# Side-chain replacements in an antibody Fv designed against a Vibrio ANR family regulator

The starting design was an antibody Fv modelled against the helices of an ANR family transcriptional regulator from Vibrio. All structures were predicted, and all changes in binding were computed from those structures rather than measured.

Target sequence: MNTIQVNYLELAQKACESERESHWFQASEYWRAAFNVAATTANQNWAVCRAEYCRARAGMRLSVKREQNESF

Starting design: VH: QVQLVQSGAEVKKPGASVKVSCKASGYTFPDLFINWVRQAPGQGLEWMGWIFPVFGGTNYAQKVQGRVTMTADTSTSTAYMDLRSLRSDDTAVYYCARLFVSGGGGGFSSFHVWGQGTTVTVSS VL: DIVMTQTPLSLSVTPGQPASISCKSSQSLLDRFGTNYLYWYLQKPGQPPQLLIYEASNRFSGVPDRFSGSGSGTDFTLKISRVEAEDVGIYYCMQDYLFLITFGQGTKVEIK

Folding the sequences together gives this model.
Amino acid sequence: MNTIQVNYLELAQKACESERESHWFQASEYWRAAFNVAATTANQNWAVCRAEYCRARAGMRLSVKREQNESF
Amino acid sequence: QVQLVQSGAEVKKPGASVKVSCKASGYTFPDLFINWVRQAPGQGLEWMGWIFPVFGGTNYAQKVQGRVTMTADTSTSTAYMDLRSLRSDDTAVYYCARLFVSGGGGGFSSFHVWGQGTTVTVSS
Amino acid sequence: DIVMTQTPLSLSVTPGQPASISCKSSQSLLDRFGTNYLYWYLQKPGQPPQLLIYEASNRFSGVPDRFSGSGSGTDFTLKISRVEAEDVGIYYCMQDYLFLITFGQGTKVEIK
């Protein structure tokens, strides 16, 4: 059985931190790693959904970006 | 400028172990996955596993599960693949590689690079 | 594991003529956001593999436009509009859906 187990929560925390920093591709990599070590179906489902979302965000070209105090 | 440089060729007997190194330069080593892929003579590519250096987290292909250990030393930007209980069918060229790219195109995470390969020969 | 099946396994092409390679996966590689986790590589003799196409249809940086990828879900195609001598080698499809990577068997392309 697993003698060394990567903690799902540690990977998910890093994924969330990367999302908050808008590092979308890196967040997707953390979520895909989290999926592979998740012990529950709920965590697997969440991780795959986030990984796909973050990968899509990483591939998104933003032609127009609204800033908090916009001038455009 | 992004490079993966591997250790030199190895000749081993059945039952021994081999440890191949992969030194990274030109990018932020701990933050990106390193994959290991091997290719037996005249055969196709076979994925062995990945390591995520920042946590040392790994995932191994089923075929090599139990015989392989992948590690990383972030202070030297070096990944290692240790394969134990060698058999003659482990004779192959072993590659470390950055395989993943995003459709976003513009960014630090879009690098694709392979090491030069390390030939491991297992013979009686 | 997702099985990747390439056809043909060998292809002999007259220079300047088109070539087409098929790759089929045992499971869909398409996610809910429209990404196909399918990649094409060329391994020239004596070299490591090099990336040609990522996410089914996008040419990687520096890849000539005579290479194109198409397909979705389980059926994918790499086309070379006019084969040149430098295109000789073994072509592999690869999938990385959920970080469980598998390669096709390879298609050897040679000039006749």
């Amino acid at each position: 059985m697993n003698t060394i187990q990567v903690n799902y929560l540690e990977l998910a925390q890093k994924a969330c931190e990367s999302e908050r920093e808008s590092h979308w591709f890196q967040a997707s990599e953390y979520w895909r790693a989290a999926f592979n070590v998740a012990a529950t179906t709920a965590n697997q489902n969440w991780a795959v959904c986030r990984a796909e979302y973050c990968r899509a965000r990483a591939g998104m070209r933003l032609s127009v970006k609204r800033e908090q105090n916009e001038s455009f | 400028q992004v490079q993966l440089v591997q250790s030199g060729a190895e000749v081993k007997k059945p039952g021994a172990s081999v440890k191949v190194s992969c030194k990274a330069s030109g990018y932020t080593f701990p933050d990106l996955f390193i994959n290991w892929v091997r290719q037996a003579p005249g055969q196709g590519l076979e994925w062995m596993g990945w390591i995520f250096p920042v946590f040392g987290g790994t995932n191994y292909a089923q075929k090599v599960q139990g015989r392989v250990t992948m590690t990383a030393d972030t202070s030297t930007s070096t990944a290692y693949m240790d394969l134990r209980s060698l058999r003659s069918d482990d004779t192959a060229v072993y590659y470390c590689a950055r395989l993943f790219v995003s459709g976003g195109g513009g960014g630090f995470s879009s690098f694709h690079v392979w090491g030069q390969g390390t030939t491991v020969t297992v013979s009686s | 594991d997702i099985v990747m099946t390439q056809t043909p396994l060998s292809l002999s092409v007259t220079p300047g003529q088109p070539a087409s390679i098929s790759c089929k996966s045992s499971q869909s590689l398409l996610d809910r956001f429209g990404t196909n986790y399918l990649y094409w590589y060329l391994q020239k003799p004596g070299q490591p593999p090099q990336l040609l196409i990522y996410e089914a249809s996008n040419r990687f940086s520096g890849v000539p436009d005579r290479f194109s990828g198409s397909g979705s879900g389980t059926d994918f195609t790499l086309k070379i509009s006019r084969v040149e001598a430098e295109d000789v080698g073994i072509y592999y499809c690869m999938q990385d859906y959920l970080f469980l990577i598998t390669f096709g068997q390879g298609t050897k392309v040679e000039i006749k």

Residues were numbered sequentially along each chain. VH presented a largely aromatic surface: its Phe33, Trp50, Phe52 and Phe55 covered a patch formed by target Leu11, Lys14, Glu29, Tyr30 and Ala33. VL met a more charged region, where its Arg32 paired with target Glu52, its Glu55 with target Arg55, and its Asp96 with target Arg32 and Arg55. Beside these salt bridges, VL Phe33 lay against target Glu52, Tyr53 and Ala56.

Each trial was built on, and compared with, the best design so far, called the parent.

## The VL loops around target Glu52

Trial 1 combined VL p.Asp31Tyr and VL p.Asp96Tyr. Asp31 had sat against the like-charged target Glu52, while Asp96 had made its salt bridges and a backbone hydrogen bond to target Arg32. Computed binding went down sharply. The variant could not be placed reliably on the target. Losing the carboxylate between the target arginines was a plausible cause, although either bulky ring could have contributed.

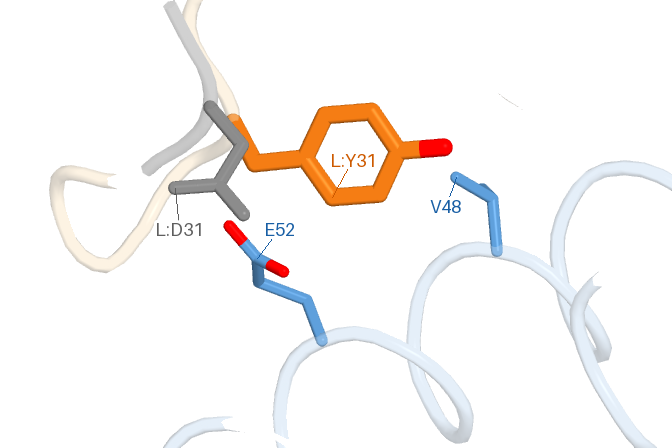
VL p.Asp31Tyr beside target Val48 and Glu52, with the old side chain gray, the new one orange and target residues blue. Here and below, any dashes link polar atoms that lie close in one sampled model; the text goes by what most predictions agree on, which may be fewer bonds.

Trial 2 introduced VL p.Phe33Leu, replacing the ring that rested on target Glu52, Tyr53 and Ala56. The variant was predicted to bind far worse. No dependable pose emerged. Because leucine is also hydrophobic, the result suggested that this stretch of helix favored the broad, flat face of a ring.

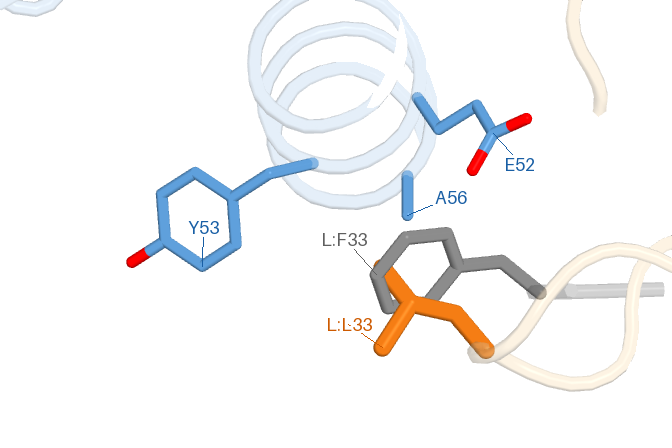
VL p.Phe33Leu with target Glu52, Tyr53 and Ala56.

In trial 3, VL p.Tyr97Ser replaced a tyrosine that was hydrogen-bonded to target Glu52. Computed binding went up, and the variant became the parent. Ser97 made no consistent contact, but VH Asp31, Phe52 and Phe100 gained packing against target Tyr30, Ala33 and Phe25, respectively. The smaller side chain may have allowed VH to settle more closely.

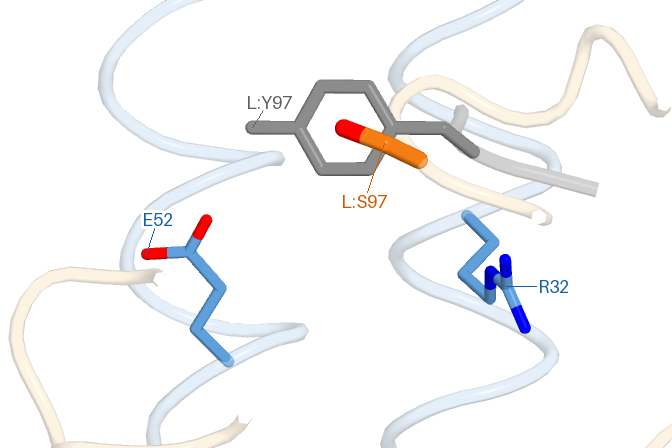
VL p.Tyr97Ser with target Arg32 and Glu52.

## The VH loops around target Phe25 and Tyr30

Trial 4 paired VH p.Leu32Tyr with VH p.Phe108Tyr. Leu32 had grazed target Phe25, Gln26 and Glu29, and Phe108 had rested on target His23. The pair was predicted to bind much worse. Its placement was too uncertain to assign contacts. Added bulk or a poorly accommodated hydroxyl might have been responsible, at either position.

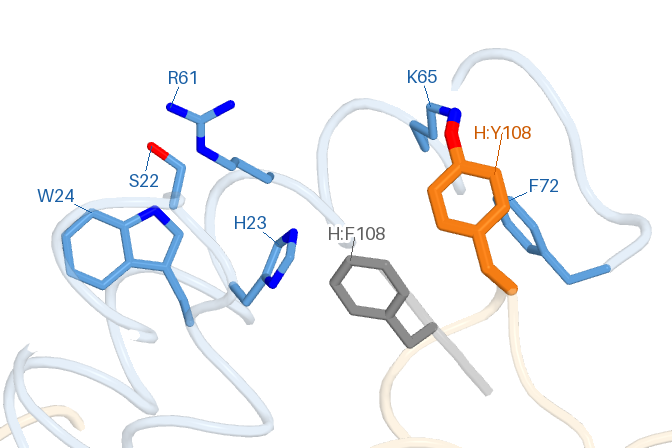
VH p.Phe108Tyr with nearby target residues, including Ser22, His23 and Trp24.

Trial 5 made VH p.Gly105Thr at a CDR-H3 glycine that only brushed target Leu62. Computed binding was essentially unchanged, and the parent was kept. Thr105 found no stable partner, consistent with a peripheral position that had room for a small side chain.

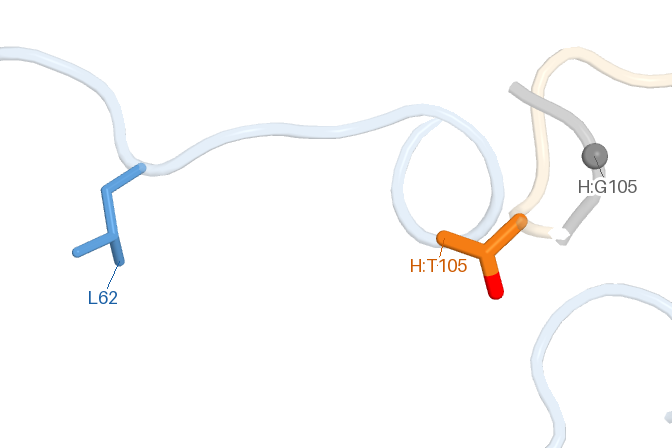
VH p.Gly105Thr near target Leu62.

Trial 6 combined VH p.Phe52Ile and VH p.Gly105Arg. Phe52 had packed against target Leu11, Tyr30 and Ala33, whereas Gly105 had lain at the edge of target Leu62. Computed binding went down. In a shifted pose, Ile52 retained only target Tyr30, Arg105 skimmed target Ala58 and Met60, and VH Asp31 lost target Gln26 and Tyr30. Reduced coverage by isoleucine was a likely explanation, though the arginine was not tested separately.

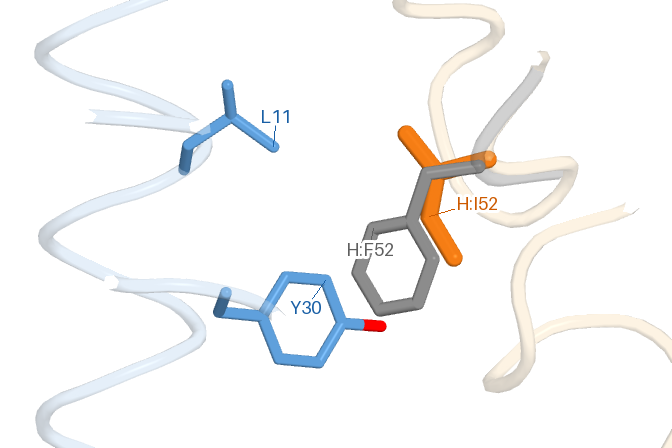
VH p.Phe52Ile with target Leu11 and Tyr30.

Trial 7 introduced VH p.Val101Gly and VH p.Gly103Asp. Val101 had no persistent contact in the parent, and Gly103 had just reached target Gly59. This design was predicted to bind better, and both replacements were carried forward. Asp103 packed against target Phe25, while Gly101 remained unengaged. Moving the flexible glycine along the loop may have helped present the new side chain, but the two contributions could not be separated.

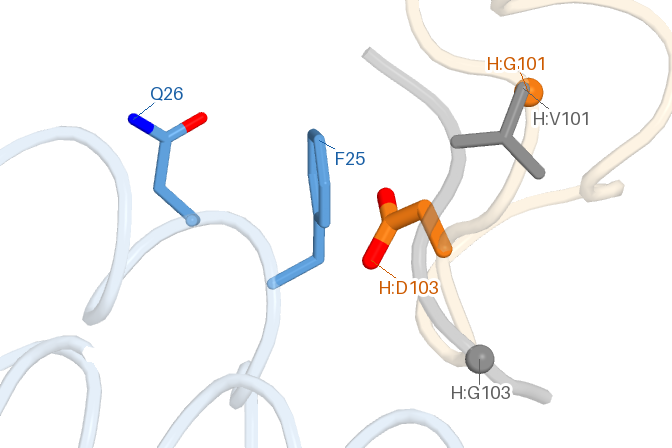
VH p.Val101Gly and p.Gly103Asp with target Phe25 and Gln26.

## CDR-H3 and the adjoining VL surface

In trial 8, VH p.Ser109Gly accompanied VL p.Phe33Tyr. The serine had no regular target partner, and the phenylalanine had contacted target Cys49, Glu52, Tyr53 and Ala56. Computed binding went down. Gly109 made no lasting contact, VL Tyr33 lost target Cys49, and a change in pose removed the packing of VH Asp31 on target Gln26 and Tyr30. Either the hydroxyl or a looser CDR-H3 could have displaced the Fv.

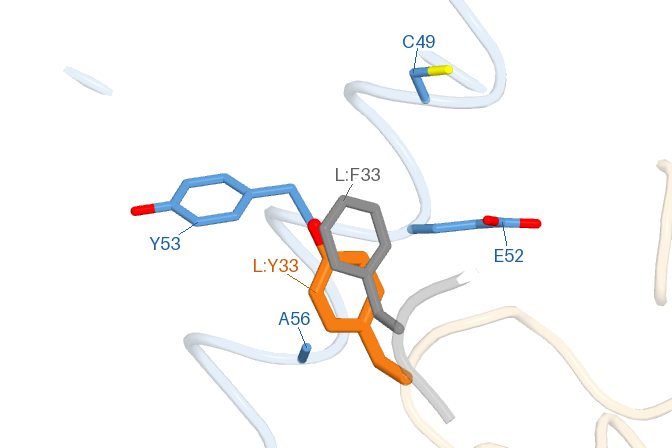
VL p.Phe33Tyr with target Cys49, Glu52, Tyr53 and Ala56.

Trial 9 placed two charges in CDR-H3, through VH p.Leu99Arg and VH p.Gly104Asp. Leu99 had lacked a consistent contact, and Gly104 had lightly touched target Leu62. The variant was predicted to bind far worse. Arg99 formed a salt bridge with target Glu29 but approached the like-charged target Arg32, and Asp104 found no partner. As the pose moved, VH Asp31, Phe33 and Trp50 lost packing on target Tyr30, Arg32 and Asn36, respectively. These losses may have outweighed the new bridge, whichever replacement caused them.

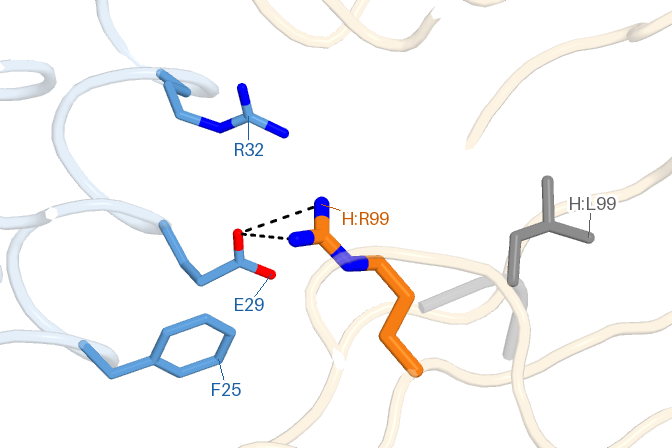
VH p.Leu99Arg with target Phe25, Glu29 and Arg32.

Trial 10 exchanged two acidic residues, through VL p.Asp31Ser and VL p.Glu55Tyr. Asp31 had abutted target Glu52, and Glu55 had formed a salt bridge with target Arg55. Computed binding stayed about level, so neither replacement was retained. Ser31 still touched target Glu52, while Tyr55 only grazed target Arg55 and Gly59. Relief of repulsion, along with new backbone hydrogen bonds from VH to target Glu29 and Arg61 in the altered pose, may have offset the lost bridge.

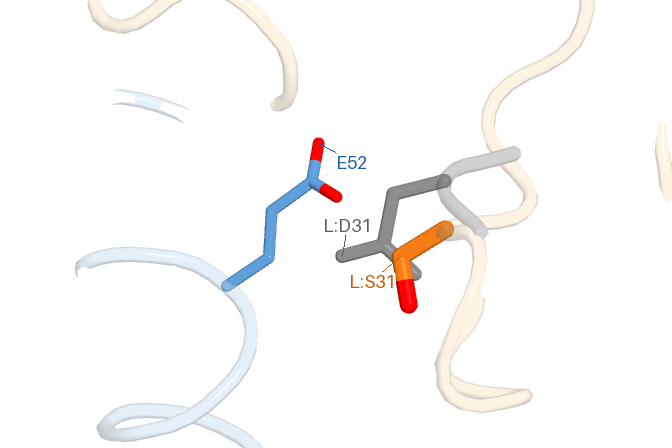
VL p.Asp31Ser beside target Glu52.

## The aromatic contacts of VH and VL

Trial 11 combined VH p.Phe52Trp and VL p.Phe99Glu. VH Phe52 had lain among target Leu11, Glu29, Tyr30 and Ala33, and VL Phe99 against target Arg32 and Phe35. Computed binding went down steeply. With no reliable pose, the cause remained uncertain: tryptophan may have been too large for its site, or glutamate poorly suited to packing beside an aromatic ring.

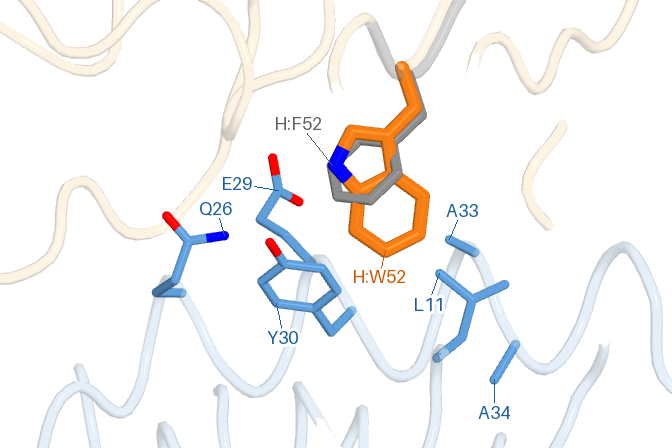
VH p.Phe52Trp among target residues including Leu11, Glu29, Tyr30 and Ala33.

Trial 12 made VH p.Phe100Asn and VH p.Asp103Gly, at two residues that had both packed against target Phe25. The design was predicted to bind much worse. The pose changed, leaving Asn100 in marginal contact with target Phe25 and Glu29, and Gly103 without a partner. Covering target Phe25 therefore appeared important, although each replacement's share was unknown.

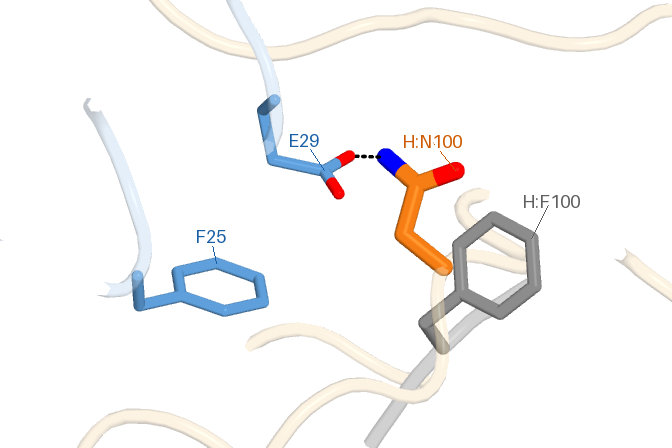
VH p.Phe100Asn with target Phe25 and Glu29.

Trial 13 tested VL p.Phe33Tyr alone, at the ring that spanned target Cys49, Glu52, Tyr53 and Ala56. Computed binding went down. Tyr33 again lost target Cys49, and the Fv shifted so that VH Asp31 released target Gln26. The added hydroxyl was thus unfavorable by itself in this parent, perhaps because accommodating it moved the whole Fv.

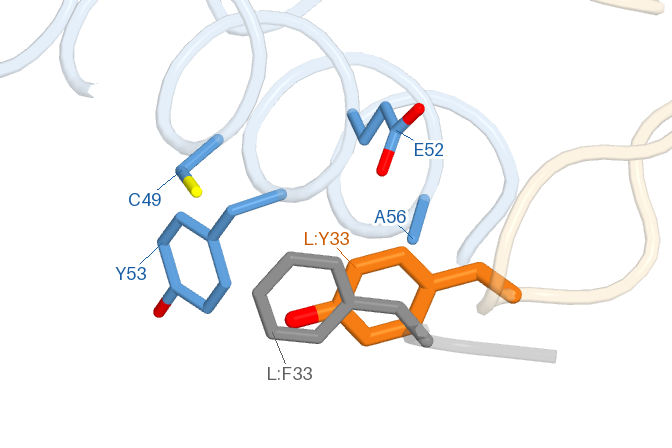
VL p.Phe33Tyr beside target Cys49, Glu52, Tyr53 and Ala56.

Trial 14 paired VH p.Phe52Ile with VH p.Phe55Lys. Phe52 had contacted target Leu11, Glu29, Tyr30 and Ala33, and Phe55 had covered target Val6, Leu11, Lys14 and Tyr30. The variant was predicted to bind far worse. In the new pose, Ile52 held only target Leu11, and Lys55 scarcely reached target Val6 and Glu10. The two rings had probably buried a nonpolar patch that a smaller side chain and a charged one could not cover.

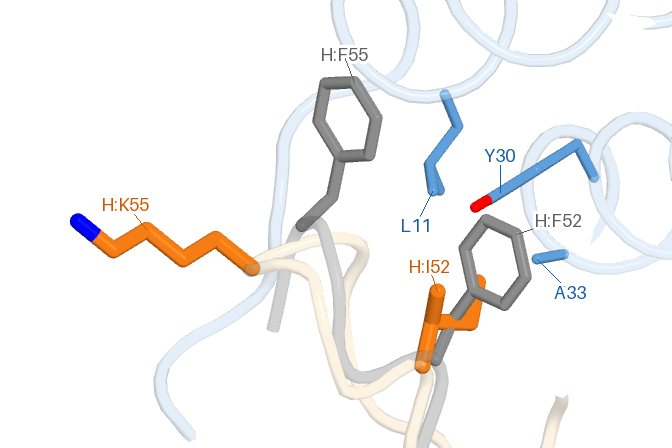
VH p.Phe52Ile and p.Phe55Lys with target Leu11, Tyr30 and Ala33.

## The target helix from Glu29 to Val37

Trial 15 combined VH p.Gly57Val and VH p.Leu99Arg, where neither original residue had a persistent target contact. Computed binding went up, and this variant became the parent. Val57 packed against target Val37. Arg99 bridged to target Glu29 and lay along target Arg32 despite their like charges. In the adjusted pose, VH Asp103 gained hydrogen bonds to the backbone of target Trp24 and Phe25, while VL Asp96 lost its bridge to target Arg55. The contrast with trial 9 suggested that the accompanying replacement mattered: Val57 may have added useful hydrophobic contact, Asp104 may have been costly, or both.

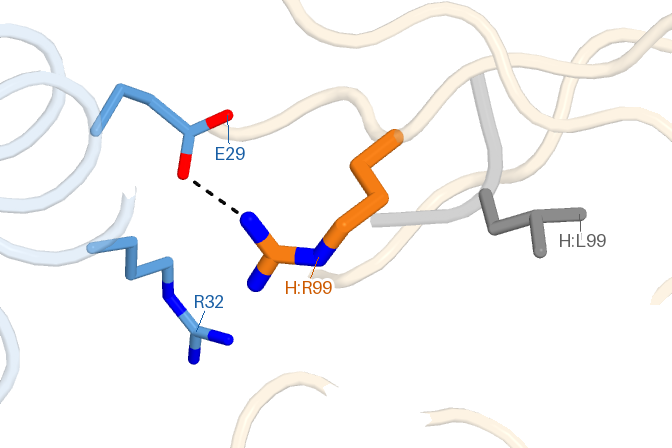
VH p.Leu99Arg with target Glu29 and Arg32.

In trial 16, VL p.Phe99Met replaced a ring that rested on target Phe35. The resulting design was predicted to bind worse. Met99 packed against target Arg32 and Ala33 instead, and VH CDR-H1 changed partners, gaining a salt bridge to target Lys14 but losing packing on target Phe25 and Gln26. The contact between the aromatic rings may have helped fix the orientation of the Fv.

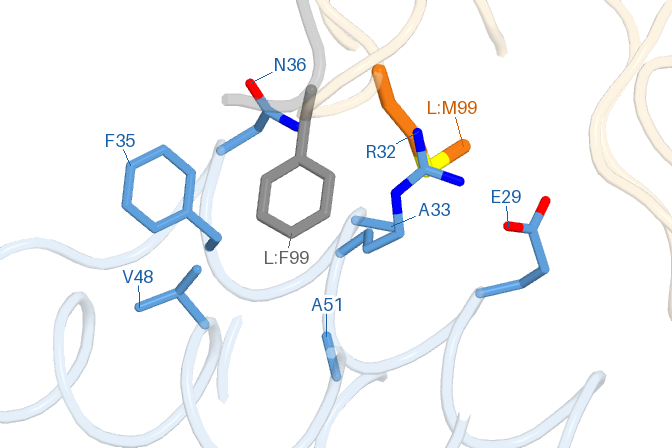
VL p.Phe99Met among target residues including Arg32, Ala33 and Phe35.

## CDR-L1 against target Tyr53 and Ala56

Trial 17 applied VH p.Ser109Gly and VL p.Phe33Tyr to the updated parent. The serine still lacked a regular partner, and the phenylalanine touched target Glu52, Tyr53 and Ala56. As in trial 8, computed binding went down. Tyr33 kept those contacts, and Gly109 brushed target Phe25 and Arg55. The pose shifted, however, and VH CDR-H1 exchanged contacts much as in trial 16, so the cost may have arisen away from the replaced residues.

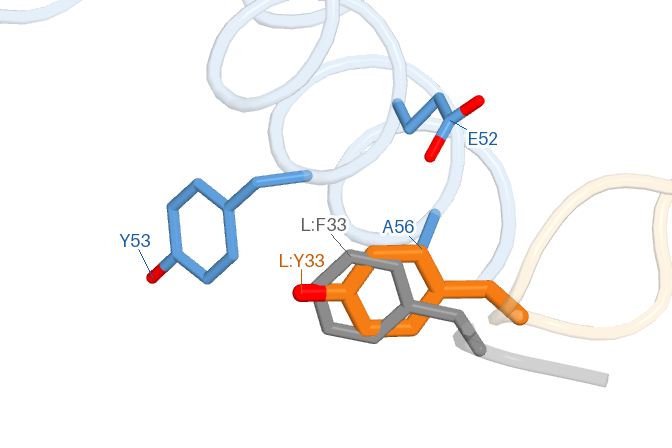
VL p.Phe33Tyr with target Glu52, Tyr53 and Ala56.

Trial 18 combined VL p.Leu30Val and VL p.Phe33Tyr. Leu30 had made no consistent contact, while Phe33 had lain on target Glu52, Tyr53 and Ala56. The variant was predicted to bind about as well as the parent, which was kept. Tyr33 preserved the ring's contacts and Val30 stayed unengaged, although VH Phe55 lost target Lys14 and VL Arg32 lost target Cys49. The smaller valine might have helped the loop accommodate tyrosine, but the contacts did not establish this.

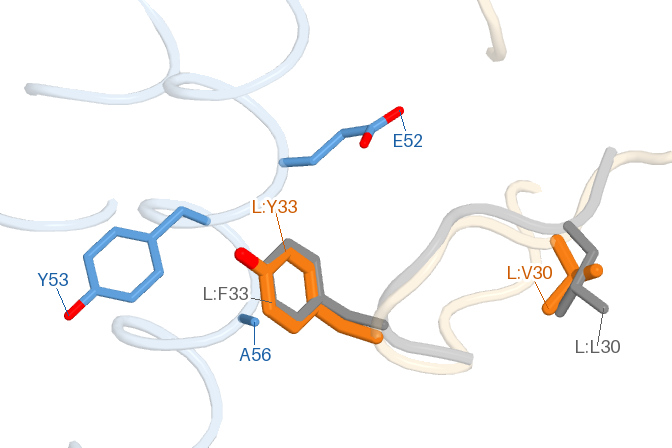
VL p.Leu30Val and p.Phe33Tyr with target Glu52, Tyr53 and Ala56.

## The interface as a whole

The best design came from trial 15. It carried VL p.Tyr97Ser together with VH p.Gly57Val, p.Leu99Arg, p.Val101Gly and p.Gly103Asp. It was predicted to bind far better than the starting design, and its interface was modelled with moderate confidence.

Final design: VH: QVQLVQSGAEVKKPGASVKVSCKASGYTFPDLFINWVRQAPGQGLEWMGWIFPVFGVTNYAQKVQGRVTMTADTSTSTAYMDLRSLRSDDTAVYYCARRFGSDGGGGFSSFHVWGQGTTVTVSS VL: DIVMTQTPLSLSVTPGQPASISCKSSQSLLDRFGTNYLYWYLQKPGQPPQLLIYEASNRFSGVPDRFSGSGSGTDFTLKISRVEAEDVGIYYCMQDSLFLITFGQGTKVEIK

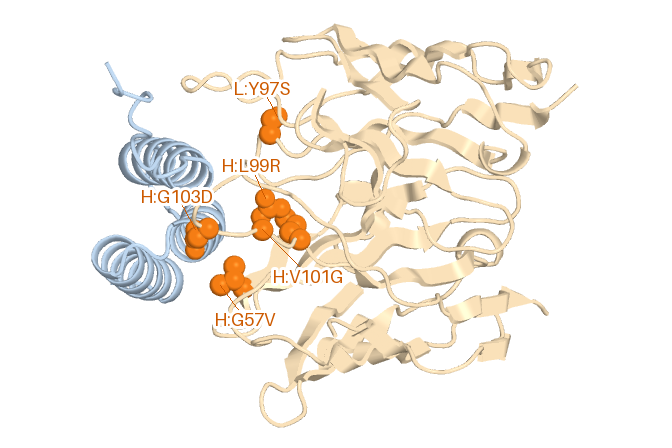
The final complex, with the target pale blue, the binder pale orange and side chains that differ from the start as orange spheres.

The predictions favored phenylalanine at several packing sites: VL position 33 against target Glu52, Tyr53 and Ala56, VL position 99 against target Phe35, and VH positions 52 and 55 over the patch around target Leu11 and Tyr30. Single replacements supported the VL preferences, whereas the VH preferences rested on paired changes.

Around these rings, the favored design matched the target's charges, with VH Arg99 opposite target Glu29, VL Arg32 opposite target Glu52, VL Asp96 opposite target Arg32 and VL Glu55 opposite target Arg55. It also had a small residue at VL position 97, a compact hydrophobic one at VH position 57 facing target Val37, and a glycine-rich CDR-H3 whose Asp103 and Phe108 covered target Phe25.

The predictions argued against exchanging the packing rings for aliphatic, charged or larger side chains, and against uncovering target Phe25. Even tyrosine at VL position 33 was at best neutral. A new salt bridge did not guarantee better computed binding, and replacements were best judged by how both VH and VL sat on the target afterwards.